Minibinder mutations against a YfiR family protein

The target is a YfiR family protein from Pseudomonadota.

Target sequence: MKHRAPRTGPSLLLRLRRCGLAFLVAGVMPLHAAPPGELEAKIKAAYVFHIIKFVDWPNLPADTLHLCVAGSDGVTLLLGDLAGKQIKDRALKVDNDGSFDPSQCQVLYLGRPDRRWPELQAKLRGQAVLTVSDQDGFARGGGIVGLYPEGGKIKLEINPDAARSANLRISAKLLELARTVP

Starting binder sequence: MKRLIEFIKEKNPKTEEEREEVAQEYRKEFPDDEDADNVEGLLGVAAFAQALGDDNAAEFFEEQ

Modelled complex:
């Protein structure tokens, strides 16, 4: 009358060691969501700069492109250095002090940690504002251009319906380089 | 950063295969360079600008 179930043999213990090894490898990957290193932030800011060159604001009469910056991270700091640079026939004006008027923006960059995207999205409805962020799922959440890491590179995700709703024209070349959301 | 940017401009890689070779060559030639950890990122910017037809892929990184 003994409840005798054989315990697992040494081979099961060996398989658990292999599974533990896989967890150790995964645990070695960078864990913290700290701000990107100085070089990574420069790379992301460079992507933003080049992206702006390949978007068209068909109804914009001014000689100035207003880049509004929300949040505070390494990228947002570096975007301030773009002030006065020429993009086509327009000079960049950068508003990164947190008090910008959304109706004046042609580009809005949302840095981390900024949770205001749903509120800003509602305020920007129908306005010709190129929205850009490296926040997770930004393009899927109604933003226009999301930056995401893949294979040691920065990749783009673009929401073409969001761009069309904003009356923005994204170049075909830029669209070809991005993953598009449905 | 300046050295890595100039290295990429000199090598002027046009394909992903060539970019991988440039990354390996930079790491081998300058193994103690802090920028070596980000060589793929800068090559990615250069490839992105090239694919767009941007005449100055390094413009953001240029001083003044």

All structures and effects described here come from computation, and none has been measured by experiment.

Step 1. D35N replaces a binder loop aspartate that only grazes target L39. Evaluated the variant; predicted verdict: inconsequential. N35 rests more fully against L39, but the two side chains are nearly the same size, and the charge probably matters little beside a leucine. The starting sequence remains the working design.

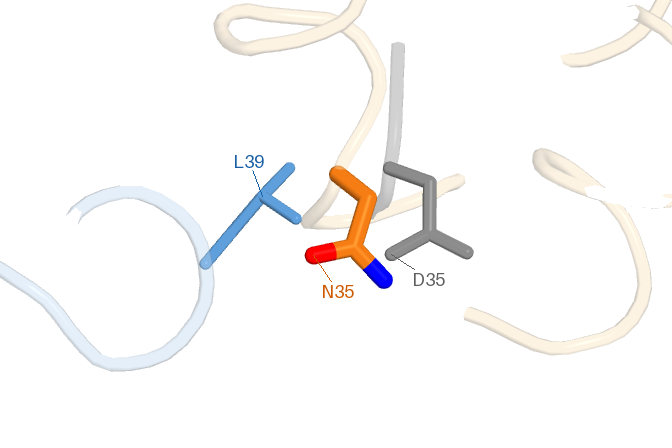
D35N beside target L39, with the old side chain in gray, the new one in orange and target residues in blue. The close-ups each come from a single predicted structure, whose polar contacts are dashed; the discussion ignores those that don't recur across predictions.

Step 2. A46I enlarges an alanine in the binder's third helix that has no lasting contact with the target. The mutant should bind the target more avidly than the working design, by prediction, and the mutation is kept. I46 makes no lasting contact either, but other binder residues shift. D54 now packs against target H50 instead of F54, F61 reaches target I43, and E59 loses both its packing on target F49 and its salt bridge to K53. The benefit may come indirectly, through how the binder's helices settle, but the contacts do not establish a cause.

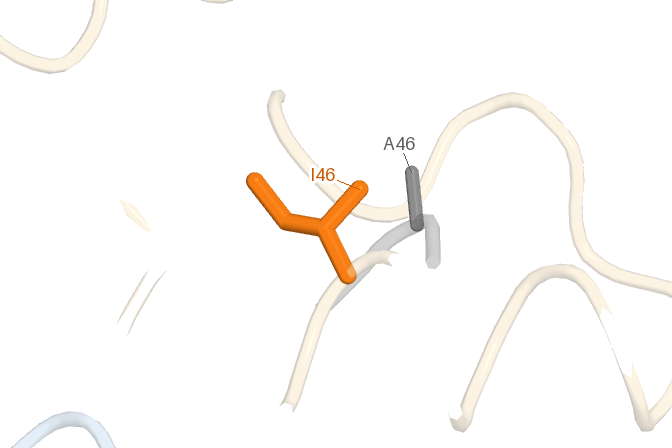
A46I, with no target residue near enough to be drawn.

Step 3. L42M and F60L are made together. Binder L42, in the third helix, lies against target I43, while F60, in the fourth, covers target A45, A46, F49 and L82. Against the target, the double variant is predicted to perform on par with the working design, and neither mutation is kept. M42 meets target L39 instead, and L60 holds on to A46, F49 and L82 while trading A45 for K85. Both replacements are hydrophobic, which may be why the pair is tolerated, although their separate effects are unknown.

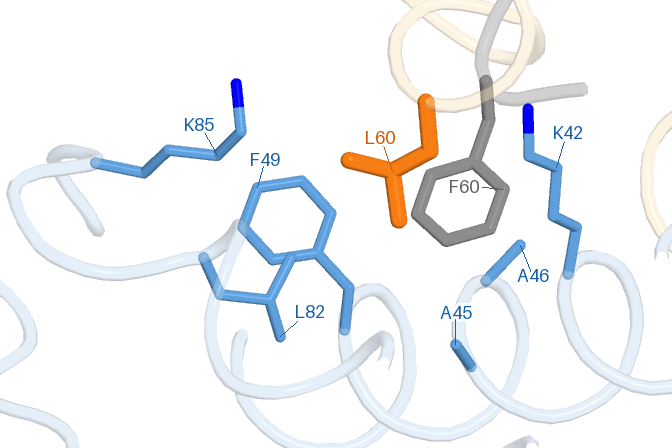
F60L among target K42, A45, A46, F49, L82 and K85.

Step 4. F48Y adds a hydroxyl to a ring in the binder's third helix that nestles among target Y47, H50, I51, L156, L174 and L177. With F48Y, the modelled complex seems far more loosely bound, so F48 stays. The variant has no reliable docked position. The pocket is largely nonpolar, and it probably offers the hydroxyl neither room nor a hydrogen-bonding partner to make up for the water it would shed.

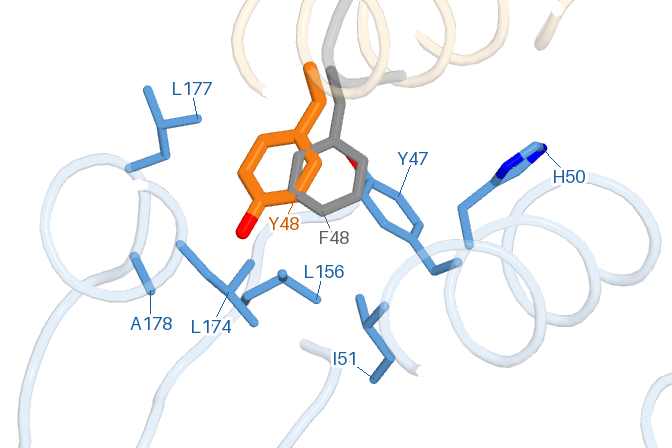
F48Y with target Y47, H50, I51, L156, L174 and L177.

Step 5. F61R changes a phenylalanine in the binder's fourth helix that lies across target L39, K42, I43 and A46. Evaluated the variant; predicted verdict: strongly detrimental. No trustworthy binding arrangement emerges, and F61 is retained. Arginine likely covers this hydrophobic patch poorly, and it would also bring a positive charge close to target K42.

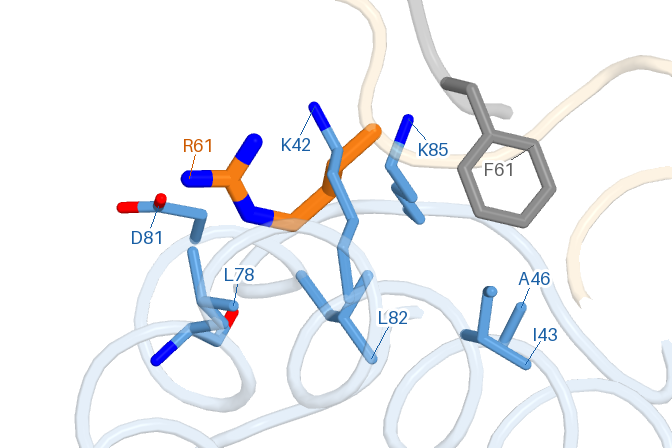
F61R laid onto the earlier design's pose, near target K42, I43, A46, L78, D81, L82 and K85.

Step 6. A57M lengthens a residue in the binder's fourth helix that just brushes target H50. The mutant is expected to bind the target about as well as the working design does, and it is set aside. M57 finds no consistent partner on the target, so its added length apparently buys no extra packing.

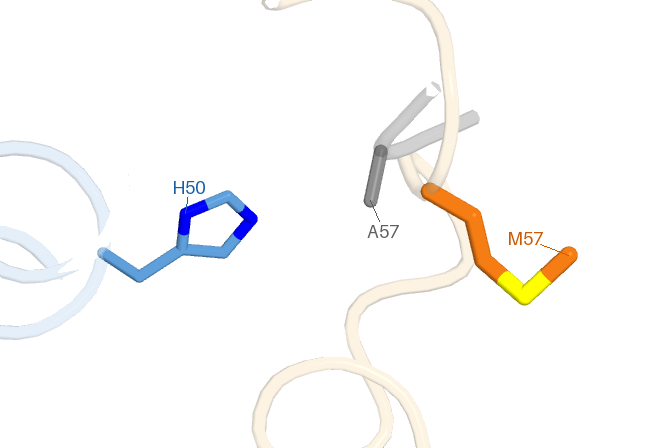
A57M near target H50.

Step 7. N38G removes a side chain in the binder's third helix that rests on target L39. Against the target, the variant is predicted to perform better than the working design, and G38 is carried forward. The glycine only skims target L39 and I43, and binder D54 stops packing against target H50. Taking a polar amide away from two hydrophobic residues may ease the fit, but the contacts show no gain that explains the result.

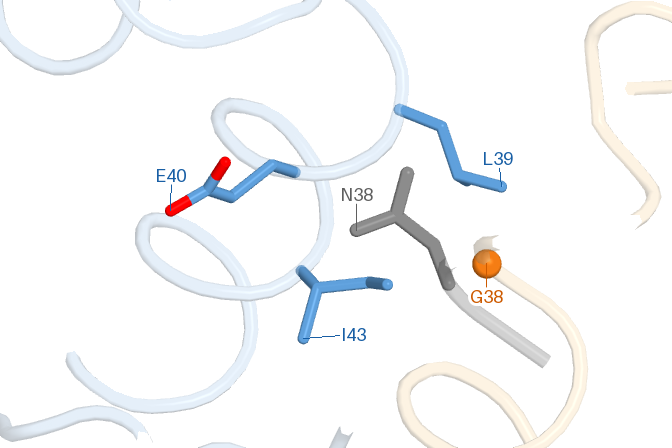
N38G near target L39, E40 and I43.

Step 8. E40Y swaps a glutamate in the binder's third helix that is in marginal contact with target G152 and K153. With E40Y, the modelled complex seems about as tightly bound, and the working design is unchanged. Y40 is just as peripheral to the same two residues, which suggests that the ring finds little to pack on and that the lost charge was contributing little.

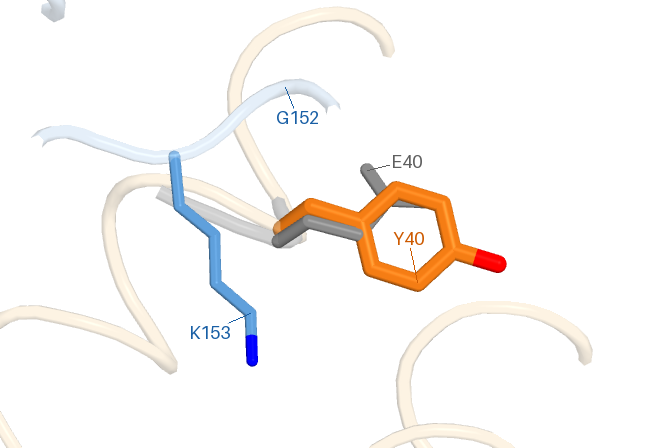
E40Y beside target G152 and K153.

Step 9. L42R replaces the binder leucine that by now only lightly touches target I43. Evaluated the variant; predicted verdict: strongly detrimental. It cannot be placed on the target with confidence, and L42 stays. Methionine was tolerated here alongside F60L, so the likely problem is a bulky positive group next to target L39 and I43, with K42 also nearby. Even a lightly engaged position can be selective about chemistry.

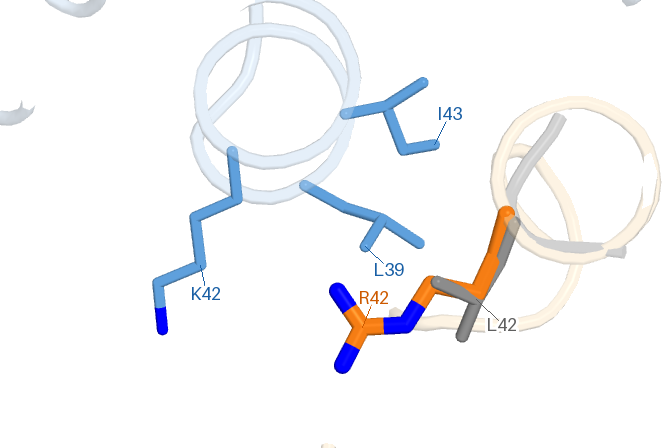
L42R laid onto the earlier design's pose, near target L39, K42 and I43.

Step 10. F60K puts lysine in place of the binder ring that currently contacts target K42, A45, A46, F49 and L82. By prediction, the mutant should bind the target far less avidly than the working design, and it is dropped. K60 has no stable contact with the target, and binder D54 loses its packing against target K53. The hydrophobic patch probably goes uncovered, and the target's nearby lysines may repel the new charge.

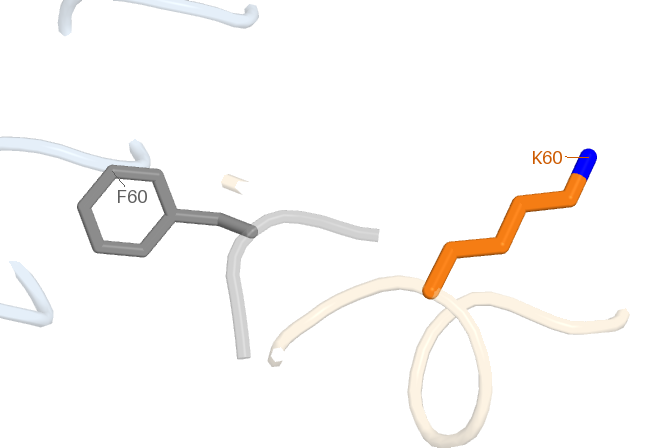
F60K, with the old binder laid onto the new pose and no target residue close enough to be drawn.

Step 11. E40D and D54V are made together. Binder E40 grazes target G152 and K153. Binder D54, in the loop between the third and fourth helices, hydrogen-bonds to target H50, forms a salt bridge with K53 and packs against K53 and F54. Against the target, the double variant is predicted to perform better than the working design, and both mutations are kept. D40 remains marginal, while V54 gives up the polar interactions and packs only on target F54. A nonpolar side chain may suit this aromatic neighbor better than a carboxylate that must shed water, but neither mutation is tested alone, so the gain belongs to the pair.

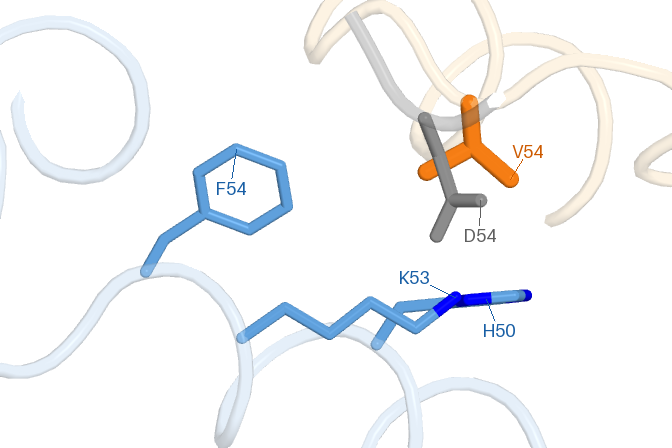
D54V with target H50, K53 and F54.

Step 12. F60H substitutes a smaller, more polar ring for the binder phenylalanine lying on target A45, A46, F49 and L82. With F60H, the modelled complex seems far more loosely bound, and the mutation is discarded. H60 makes only glancing contact with target F49 and H50. Binder F48 picks up packing on target H50, but F61 loses target I43. As with lysine, the likely cost is leaving the hydrophobic patch with nothing to cover it.

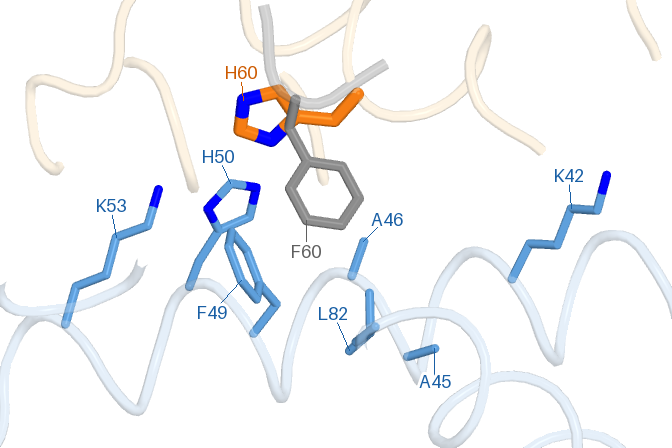
F60H among target K42, A45, A46, F49, H50, K53 and L82.

Step 13. G41P changes a glycine in the binder's third helix whose backbone hydrogen-bonds to the backbone of target G152. Evaluated the variant; predicted verdict: strongly detrimental. The model finds no convincing bound arrangement, and G41 remains. Proline has no amide hydrogen to donate and tends to kink a helix, and its ring may also crowd a spot where the two backbones come close.

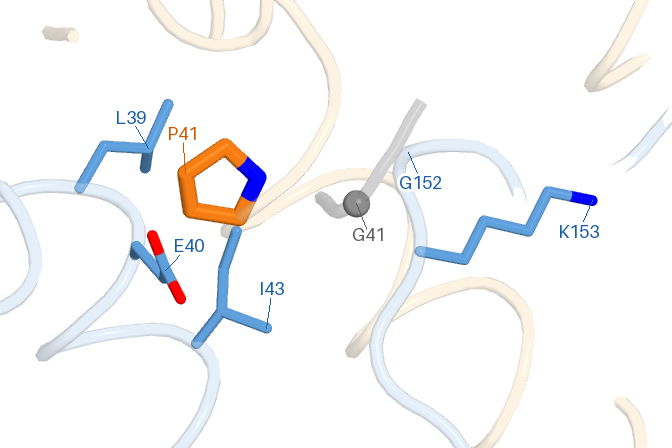
G41P laid onto the earlier design's pose, near target L39, E40, I43, G152 and K153.

Step 14. Q64I replaces the binder's C-terminal glutamine, which has no persistent contact with the target. The mutant is expected to bind the target more avidly than the working design, and I64 is adopted. It packs against target K42 and also makes a backbone hydrogen bond to it. A hydrophobic side chain can lie along the carbon stem of a lysine, and this plausibly anchors an otherwise loose end.

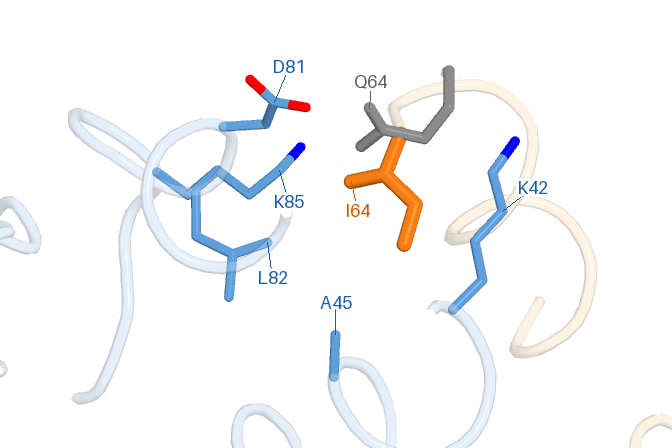
Q64I near target K42, A45, D81, L82 and K85.

Step 15. F60E and I64L are made together. Binder F60 is packed on target A46, F49 and L82, and I64 holds target K42 through packing and its backbone hydrogen bond. Against the target, the double variant is predicted to perform better than the working design, and both mutations are kept. E60 forms a salt bridge with target K53, while L64 settles onto A46, F49 and K85. Elsewhere, binder V45 gains a backbone hydrogen bond to target Y47, F48 packs on H50 and F61 on L39. Three contacts are lost: binder L42 with target I43, V54 with F54, and the salt bridge from E63 to K85. It appears that L64 takes over much of the patch F60 covered, freeing position 60 to pair with a lysine. That would explain why this polar replacement fares differently from F60K and F60H, although neither mutation is isolated.

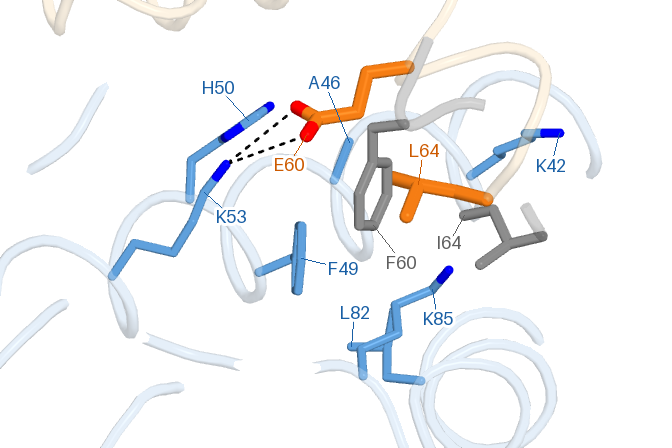
I64L and F60E with target K42, A46, F49, H50, K53, L82 and K85.

The design from step 15 is the best overall. It carries N38G, E40D, A46I, D54V, F60E and Q64L, has a confidently modelled interface, and is predicted to bind far better than the starting design.

Final binder sequence: MKRLIEFIKEKNPKTEEEREEVAQEYRKEFPDDEDADGVDGLLGVIAFAQALGVDNAAEEFEEL

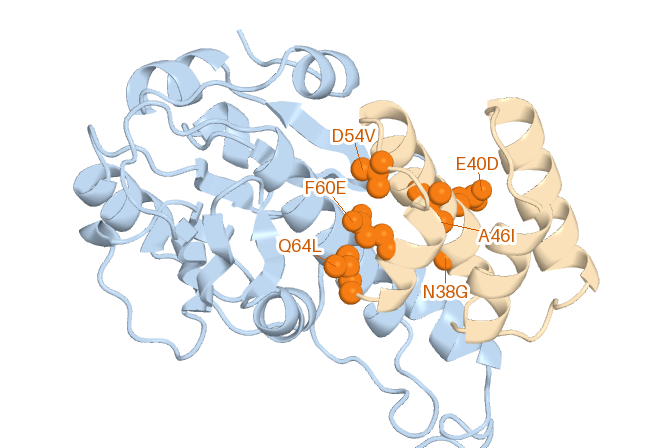
The final complex, with the target in pale blue, the binder in pale orange and the side chains that differ from the start as orange spheres.

The predictions favor a binder built around two phenylalanines: F48 in the pocket formed by target Y47, H50, L156, L174 and L177, and F61 across target L39, K42, I43 and A46. Binder V45, A51 and L52 extend this hydrophobic face, and E16 pairs with target K153, though none of these four is varied. The target patch at A46 and F49 appears to need a hydrophobic cover, supplied either from binder position 60 or by a leucine at 64 accompanied by a glutamate at 60 that reaches target K53.

The models also favor glycine at binder position 38, glycine at 41 against the backbone of target G152, isoleucine at 46, a nonpolar residue at 42, and valine at 54 in combination with aspartate at 40. Single substitutions at 35, 40 and 57 make little predicted difference. The changes to avoid, by these predictions, are a hydroxyl on F48, proline at 41, positive charge at 42, 60 or 61 facing this lysine-rich surface, and a polar residue at 60 when nothing else covers its patch.